# Interface mutations in a minibinder against RusA

The target is the crossover junction endodeoxyribonuclease RusA: MTQIFIAGNVPSSKNSKRIARIKNKRGNIVATRLINSEVVEKYLKTYAFQWHFAGNVAEFHRQIKGKEKPYRIGFYFIRDSRRKFDYINAMQLPCDLMVKAGWIDDDNANEIIPVCLGYEVDKGNAGVRIEVLE

The starting minibinder is: EDIVGPNQLEMTIEDKDGEKVEVQAVILPNKVVVNMVLVSGRVRTAKLPLDKDESLRENIKRIRKEIKRLIDEAEEEEAAQ

This is the structural model for those sequences.
């Protein structure tokens, strides 16, 4: 059985956004926006392209073939440290990326049931394993 | 050119039958994680070590040969089923 693996320690969504104040050349604030945190931006730049790998998308679609929505999607996290993280919140960015990369149509309750399968710590092999459950 | 981003590889590997296999990969500090879409449509994944004493181009040449070996082995396994 093929498990889908996406390399990279998945950031918690708890601190996924920050407020940015956009200033003109005189230093005056001209806009206020919500932007991704530095941790999320680094993850997106370094690892997000893997969510678009044709093999990953095709394997996920093979696993859902013949099943009905909502799909039960299991997430197993490999963390890069023993630092505390909220693994329920850690599923949020993966689900967003799966929608953007065309794995699923949307991440609402009619479409998926995300299931946390647990975690382990393995500093050199951080990532997430994804599988469709019965 | 196989390198398509700062840590991203894409390559086409010709199998033992002359069929083209698409490979996409992420480059990590000590290894490359490769994703191979076999001619059958089945997907194989492998983690291949990087040698820090070699350049990235030298590592890719060696890894390309290893990927071809893995593809040919996987296709033989499927044919034997």
């Amino acid at each position: 059985m093929t498990q889908i693996f996406i390399a990279g320690n998945v950031p918690s969504s708890k601190n996924s956004k920050r407020i940015a104040r956009i200033k003109n050349k005189r230093g005056n604030i001209v806009a206020t926006r919500l932007i991704n945190s530095e941790v999320v931006e680094k993850y997106l730049k370094t690892y997000a392209f893997q969510w678009h790998f044709a093999g990953n998308v095709a394997e996920f679609h093979r696993q859902i073939k013949g099943k009905e929505k909502p799909y039960r999607i299991g997430f197993y996290f490999i963390r890069d440290s023993r630092r505390k993280f909220d693994y329920i919140n850690a599923m949020q960015l993966p689900c967003d990326l799966m929608v953007k990369a065309g794995w699923i149509d949307d991440d609402n309750a009619n479409e998926i049931i995300p299931v946390c399968l647990g975690y382990e710590v393995d500093k050199g092999n951080a990532g997430v394993r994804i599988e469709v459950l019965e | 050119e196989d390198i398509v981003g700062p840590n991203q590889l894409e390559m086409t590997i010709e199998d033992k039958d002359g069929e083209k296999v698409e490979v996409q990969a992420v480059i990590l500090p000590n290894k490359v994680v490769v994703n191979m879409v076999l001619v059958s449509g089945r997907v194989r994944t492998a983690k291949l070590p990087l040698d820090k004493d070699e350049s990235l181009r030298e590592n890719i040449k060696r890894i390309r040969k290893e990927i071809k070996r893995l593809i040919d082995e996987a296709e033989e396994e499927e044919a034997a089923q």

All structures and outcomes here are computed predictions, and real binding may differ.

## N7→R and Q24→V

With N7→R and Q24→V, the binder is predicted to bind far more weakly than the starting design, our reference. Its loop residue N7 and second-strand residue Q24 originally hydrogen-bond to the target backbone at T46 and A54, respectively. Arginine is much longer and the valine side chain cannot hydrogen-bond, so both links may suffer, but the variant has no reliable placement to inspect.

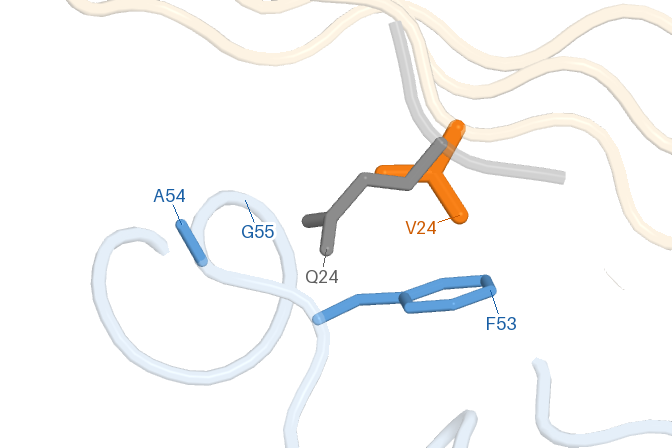
Q24→V is overlaid on the reference pose near target F53, A54 and G55, with the old side chain gray, the new one orange and target residues blue. Here and below, any dashes link polar atoms that lie close in one sampled model; the discussion ignores those that don't recur across predictions.

## Q24→L and K31→R

Pairing Q24→L with K31→R is predicted to destabilize the complex greatly, leaving its geometry uncertain. In the reference, K31 on the binder's third strand hydrogen-bonds to target N125 and the backbone of G124. Arginine keeps the charge but may fit that loop poorly, while leucine removes the polar tip at binder position 24.

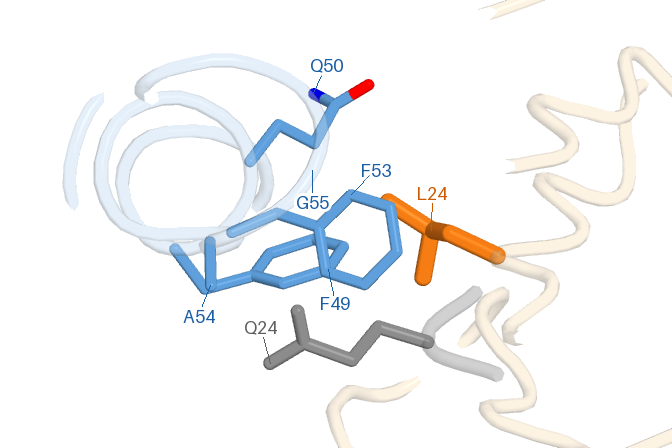
Q24→L is shown with target F49, Q50, F53, A54 and G55.

## V26→I, V43→H and K47→Y

The variant carrying V26→I, V43→H and K47→Y is far inferior by the score. Binder V26, on the second strand, normally rests against target F49 and Q50. On the fourth strand, V43 meets target G55 and E59, and K47 meets target F5. All three replacements add bulk, so crowding is plausible, though no dependable model of the complex shows it.

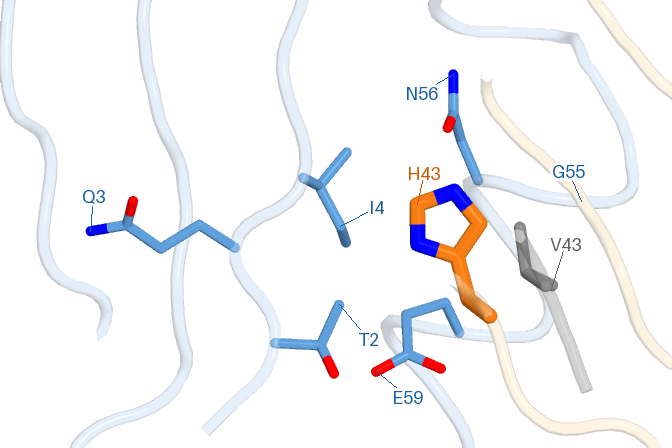
V43→H appears among target T2, I4, G55, N56 and E59.

## Q8→I and V43→R

Q8→I with V43→R gives a binder predicted to bind much more weakly. Binder Q8, on the first strand, lies against target F49, where a branched isoleucine may sit awkwardly. An arginine at binder position 43 could in principle pair with target E59, but no credible arrangement emerges to support that.

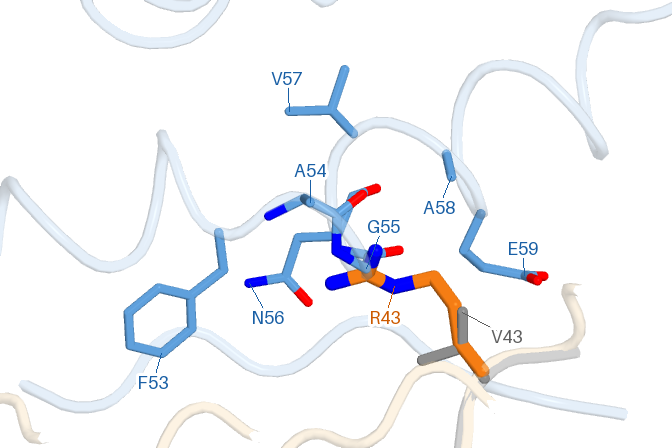
V43→R is superimposed on the reference pose beside target G55, N56, A58 and E59.

## N7→E and V37→F

Together, N7→E and V37→F are predicted to destabilize the complex severely, and the docking becomes uncertain. Glutamate cannot donate a hydrogen bond to the backbone of target T46 as asparagine can. Binder V37, on the third strand, only grazes target G55, and there may be too little room for a ring against that helix.

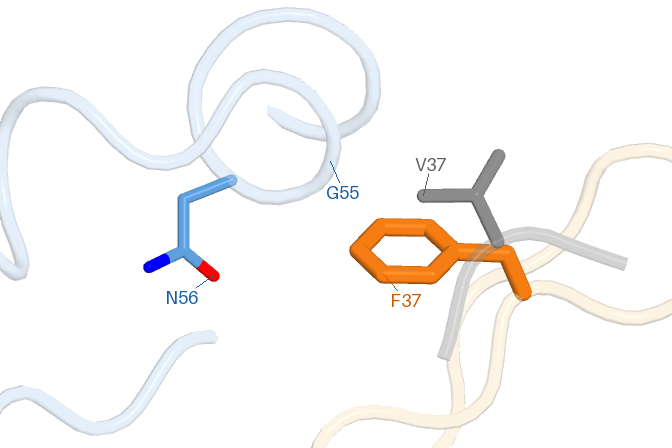
V37→F is shown beside target G55 and N56.

## Q8→K, K31→T and K47→R

By the score, the combination of Q8→K, K31→T and K47→R is far inferior. The original side chains reach target F49, the G124–N125 loop and F5, respectively, and their replacements cannot be placed reliably. Threonine is probably too short to keep the hydrogen bonds of binder K31, although its effect is not isolated.

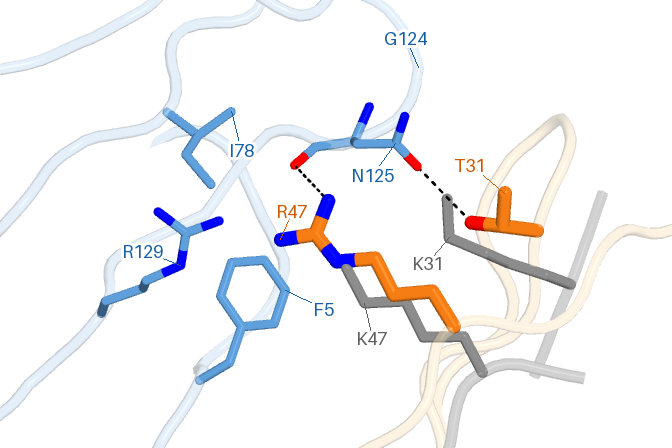
K47→R and K31→T appear with target F5, G124, N125 and R129.

## Q8→H, N35→Y and V43→L

The Q8→H, N35→Y and V43→L variant is predicted to bind more weakly. On the binder's third strand, N35 touches target F53 and hydrogen-bonds to N56, whereas tyrosine finds no lasting partner. Binder H8 keeps the contact with target F49, and L43 adds target T2 and I4 to its neighbors. The binder also shifts and loses its hydrogen bonds to the target backbone at T46 and A54, which may outweigh the gains.

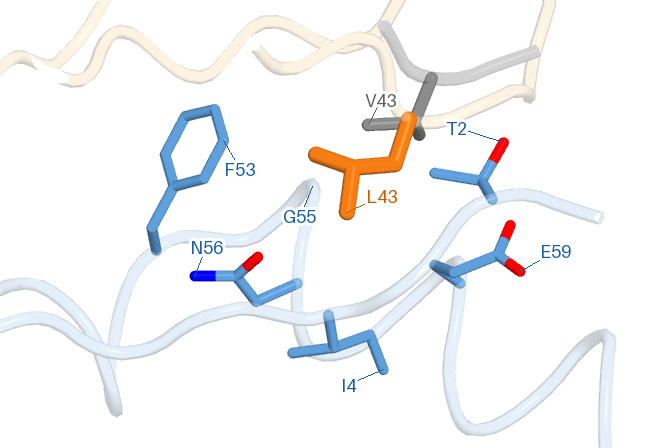
V43→L is shown among target T2, I4, G55 and E59.

## K31→M and N35→E

A large destabilization is predicted for K31→M with N35→E, and no trustworthy binding mode remains. Methionine has much of lysine's reach but lacks the amino group that bonds to target G124 and N125. Glutamate puts a charge where a neutral amide meets target F53 and N56. Either change could be costly.

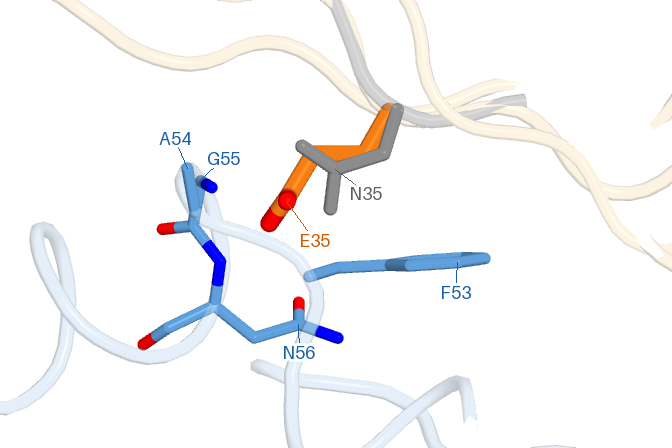
N35→E is laid over the reference pose near target F53, G55 and N56.

## K31→I and K47→Q

With K31→I and K47→Q, the design is predicted to bind far more weakly, in an orientation that is unclear. Isoleucine cannot reproduce lysine's hydrogen bonds to the target's G124–N125 loop, and glutamine offers less hydrocarbon to target F5. The result fits a role for binder K31 without proving one.

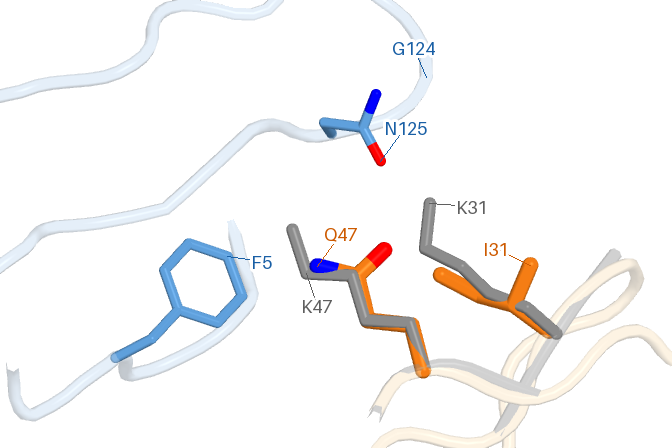
K31→I and K47→Q are overlaid on the reference pose with target F5, G124 and N125.

## Q24→N and K47→L

Q24→N and K47→L yield a variant that is much inferior by the score and has no well-defined position on the target. Asparagine keeps the amide but is one carbon shorter, perhaps too short for the backbone of target A54. Leucine ought to suit target F5 chemically, yet it cannot extend as lysine does.

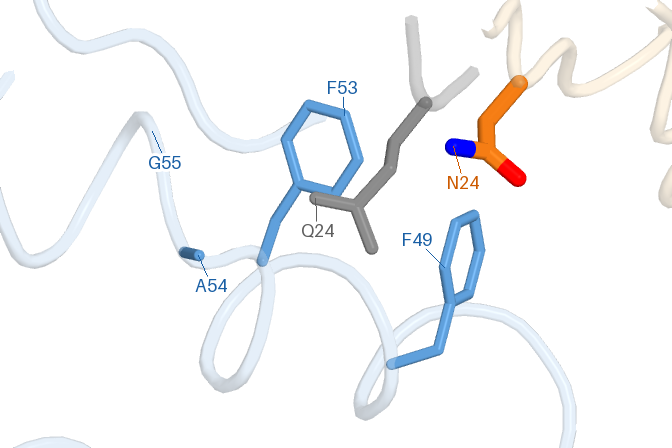
Q24→N appears with target F49, F53, A54 and G55.

## Q8→Y and V43→M

The mutations Q8→Y and V43→M are predicted to destabilize the complex strongly. Tyrosine might be expected to stack on target F49, and methionine to cover valine's patch at target G55 and E59. The prediction settles on no convincing complex, however, and the reference contacts do not explain why.

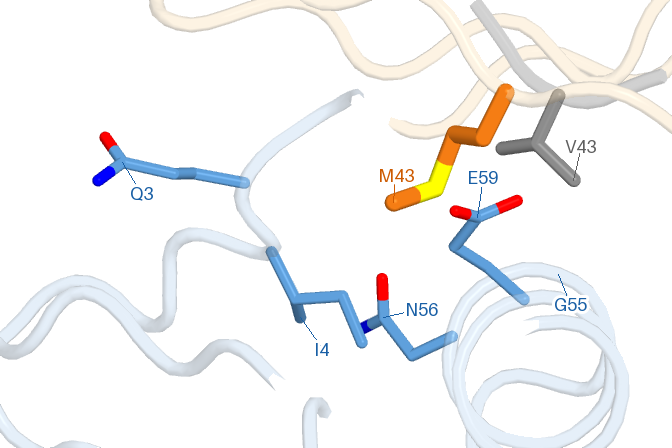
V43→M is shown with target Q3, I4, G55, N56 and E59.

## N7→S, A25→M and N35→Y

Much weaker binding is predicted for N7→S, A25→M and N35→Y together. Binder A25, on the second strand, just brushes target F49 and F53, so methionine may crowd those rings. Serine may fall short of target T46, and tyrosine removes the amide that bonds to target N56. With the docking unresolved, these remain guesses.

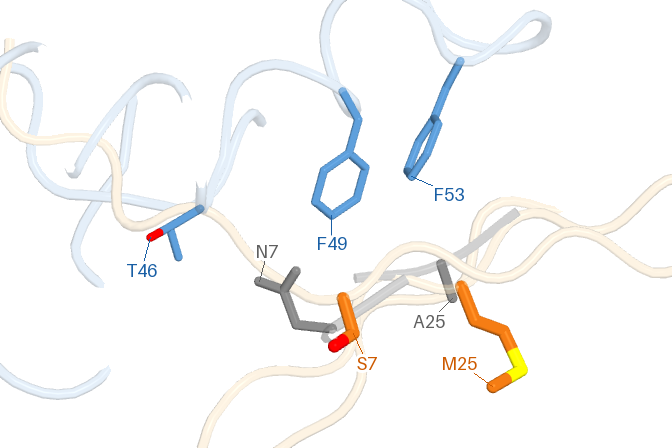
N7→S and A25→M are superimposed on the reference pose near target T46, F49 and F53.

## N7→L and Q8→R

Combining N7→L with Q8→R makes the design far inferior by the score, so the starting sequence is still the reference. Both original residues lean on target F49, and leucine gives up the side-chain hydrogen bond to target T46. Disturbing these neighbors together may loosen this edge of the interface, though the new contacts cannot be assigned.

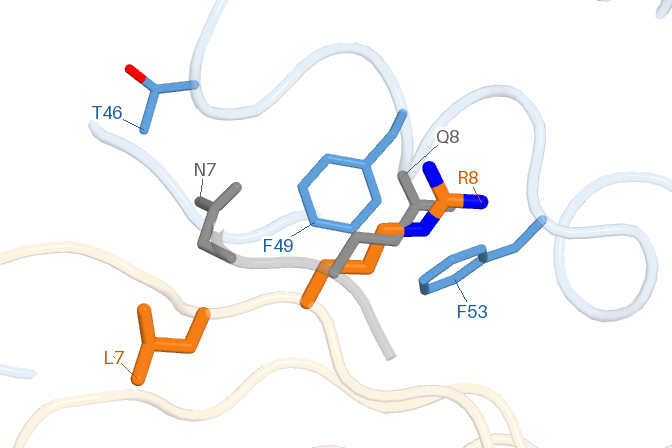
Q8→R and N7→L appear beside target T46, F49 and F53.

## A25→G and K47→R

The variant with A25→G and K47→R is predicted to bind more tightly and becomes the reference. Binder R47 lies against target N125, where lysine touched F5, and binder G25 only skims target F49. Nearby, binder E22, Q24 and V26 gain contacts with target F53, F49 and Y47, respectively, while others lapse, including the hydrogen bond to target A54.

Removing the methyl group may let the second strand settle against these aromatic rings, but neither mutation is tested alone. K47→R is evidently tolerable here, which suggests that its partners Q8→K and K31→T account for the earlier loss.

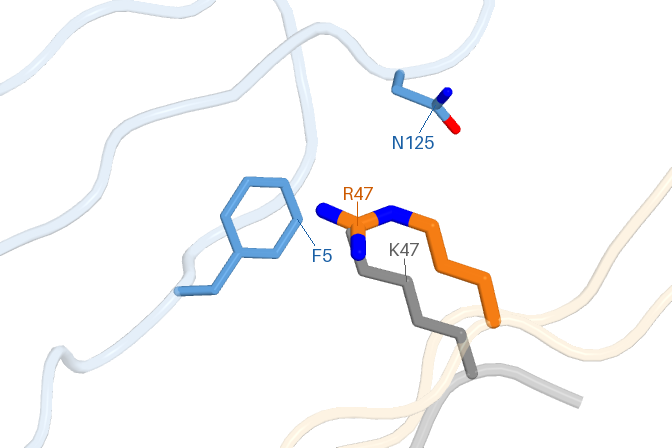
K47→R is shown with target F5 and N125.

## Q24→E and V43→L

Adding Q24→E and V43→L is predicted to stabilize the complex greatly, and both are carried forward. In the outgoing reference, binder Q24 touches target F49 and F53 and hydrogen-bonds to the F49 backbone. Glutamate instead lies along target F53 and A54 and bonds to the backbone of A54 and G55. A target helix begins there, and the exposed NH groups at a helix start generally suit a carboxylate. Binder L43 keeps valine's contact with target E59 and adds G55, so either mutation may contribute.

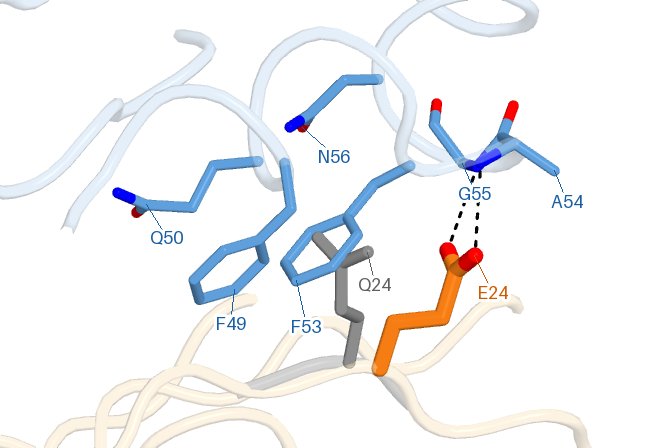
Q24→E appears among target F49, F53, A54, G55 and N56.

## G25→L, L28→G and K31→T

Against the new reference, G25→L, L28→G and K31→T are far inferior by the score, and the binder can no longer be placed with confidence. Leucine at binder position 25 adds bulk beside target F49 and F53. Glycine at 28 removes a second-strand side chain that touches target A7, and threonine probably cannot reach target G124 and N125. Any of these could matter.

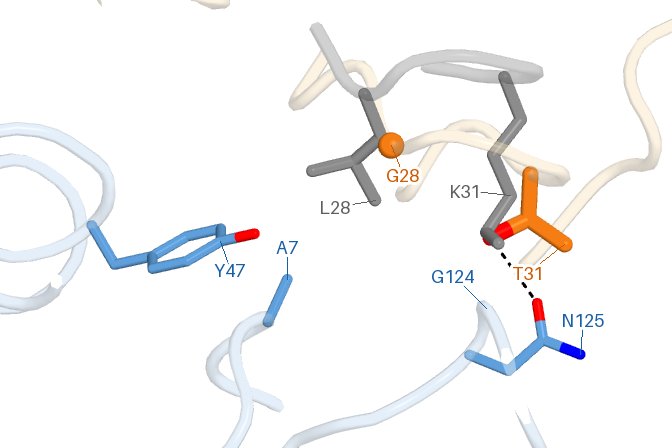
K31→T and L28→G are shown with target A7, Y47, G124 and N125.

## E24→Q and N30→D

E24→Q with N30→D leaves predicted binding about the same, and the reference is kept. Glutamine gives up the hydrogen bonds to target A54 and G55 and rests on F49 and F53. Binder loop position 30 has no persistent target contact in either form. The glutamate's bonds thus appear dispensable in this setting, perhaps because binder V26 and L28 gain contacts with target Y47.

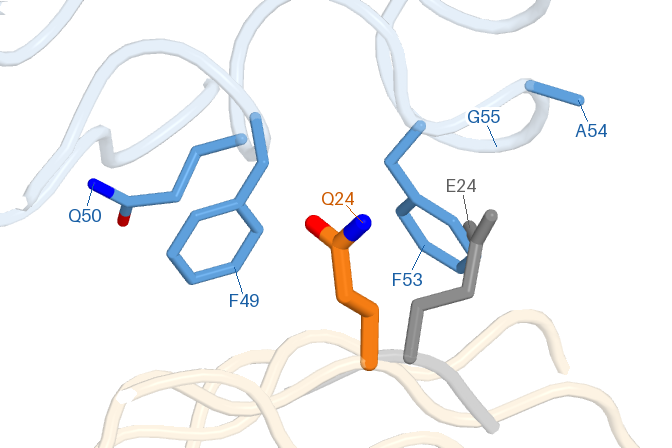
E24→Q appears with target F49, F53, A54 and G55.

## V26→S and V37→Q

The V26→S and V37→Q variant is predicted to bind far more weakly. Serine trades valine's packing against target F49 and Q50 for a hydrogen bond to Q50, while glutamine makes fuller contact with target G55. Binder N7 also loses its hold on target T46 and F49. The new contacts probably fail to repay the lost nonpolar burial, though extra bulk at binder position 37 may hurt too.

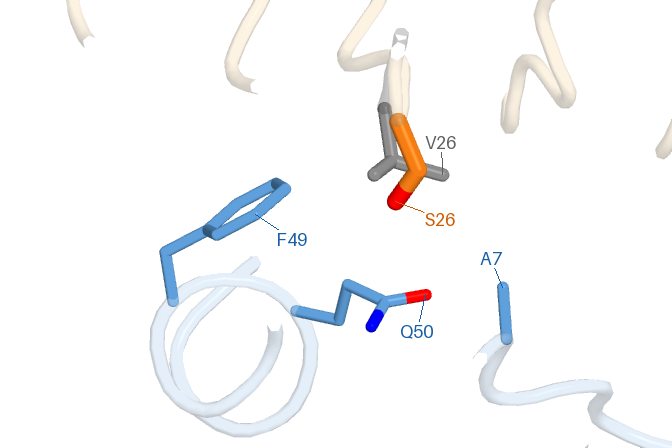
V26→S is shown beside target A7, F49 and Q50.

## E24→D, V37→G and L43→V

With E24→D, V37→G and L43→V, the variant is superior by the score and becomes the reference. Aspartate rests against target F49 and F53 without glutamate's backbone bonds, and glycine only lightly meets target F53 and G55. The restored binder V43 still contacts target G55 and E59 and adds a backbone hydrogen bond to E59.

Binder E22 and V26 regain target F53 and Y47, although binder N7 loses its hydrogen bond to target T46. All three mutations shorten side chains, which may let the sheet fit the target better, but their separate contributions are unknown.

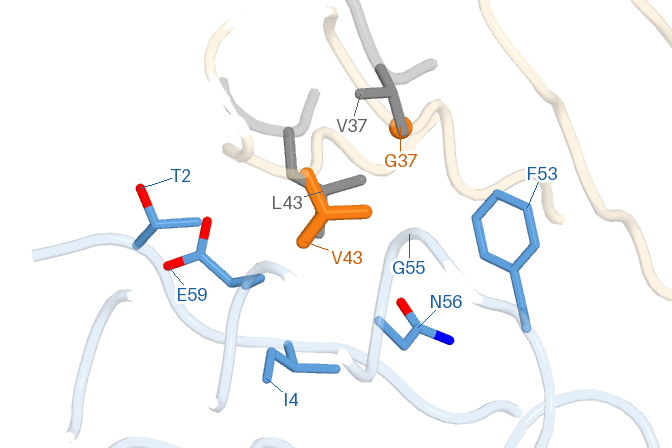
L43→V and V37→G appear with target F53, G55, N56 and E59.

## The resulting design

This last reference is the best design overall and is predicted to bind far more tightly than the start. It carries Q24→D, A25→G, V37→G and K47→R.

Its sequence is: EDIVGPNQLEMTIEDKDGEKVEVDGVILPNKVVVNMGLVSGRVRTARLPLDKDESLRENIKRIRKEIKRLIDEAEEEEAAQ

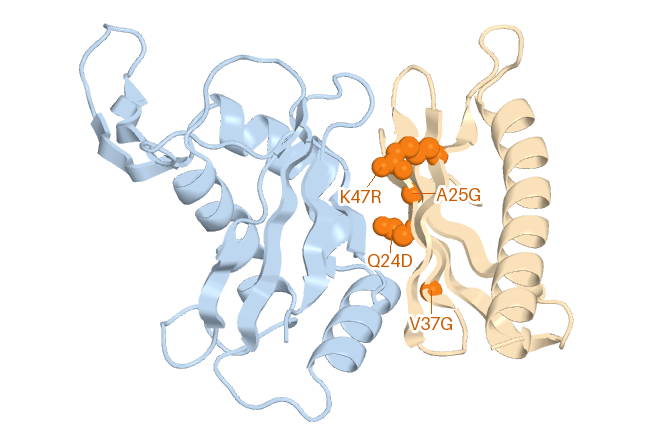
The whole final complex shows the target in pale blue and the binder in pale orange, with side chains that differ from the start as orange spheres.

## What RusA wants from a binder

The predictions favor a sheet with compact side chains facing target Y47, F49 and F53. Binder V26 and L28 supply nonpolar surface there, supported by Q8, E22 and D24. Position 24 accommodates aspartate, glutamate or glutamine, whereas valine, leucine and asparagine appear only in much poorer variants. The best design has glycine at 25 and 37, and either valine or leucine can serve at 43, against target G55 and E59.

Around this center, the predictions favor polar side chains of the right reach. Binder K31 and R47 hydrogen-bond to the target's G124–N125 loop, binder N35 bonds to the backbone of target F5, and binder N7 sits against target T46. Binder V33, T45 and R47 also cover target F5.

The predictions argue against enlarging binder positions 25 or 37, and against replacing N7, Q8, V26, K31 or N35, since every variant that does so ranks lower. Because the mutations always come in groups, these preferences are firmer for the combinations than for any single residue.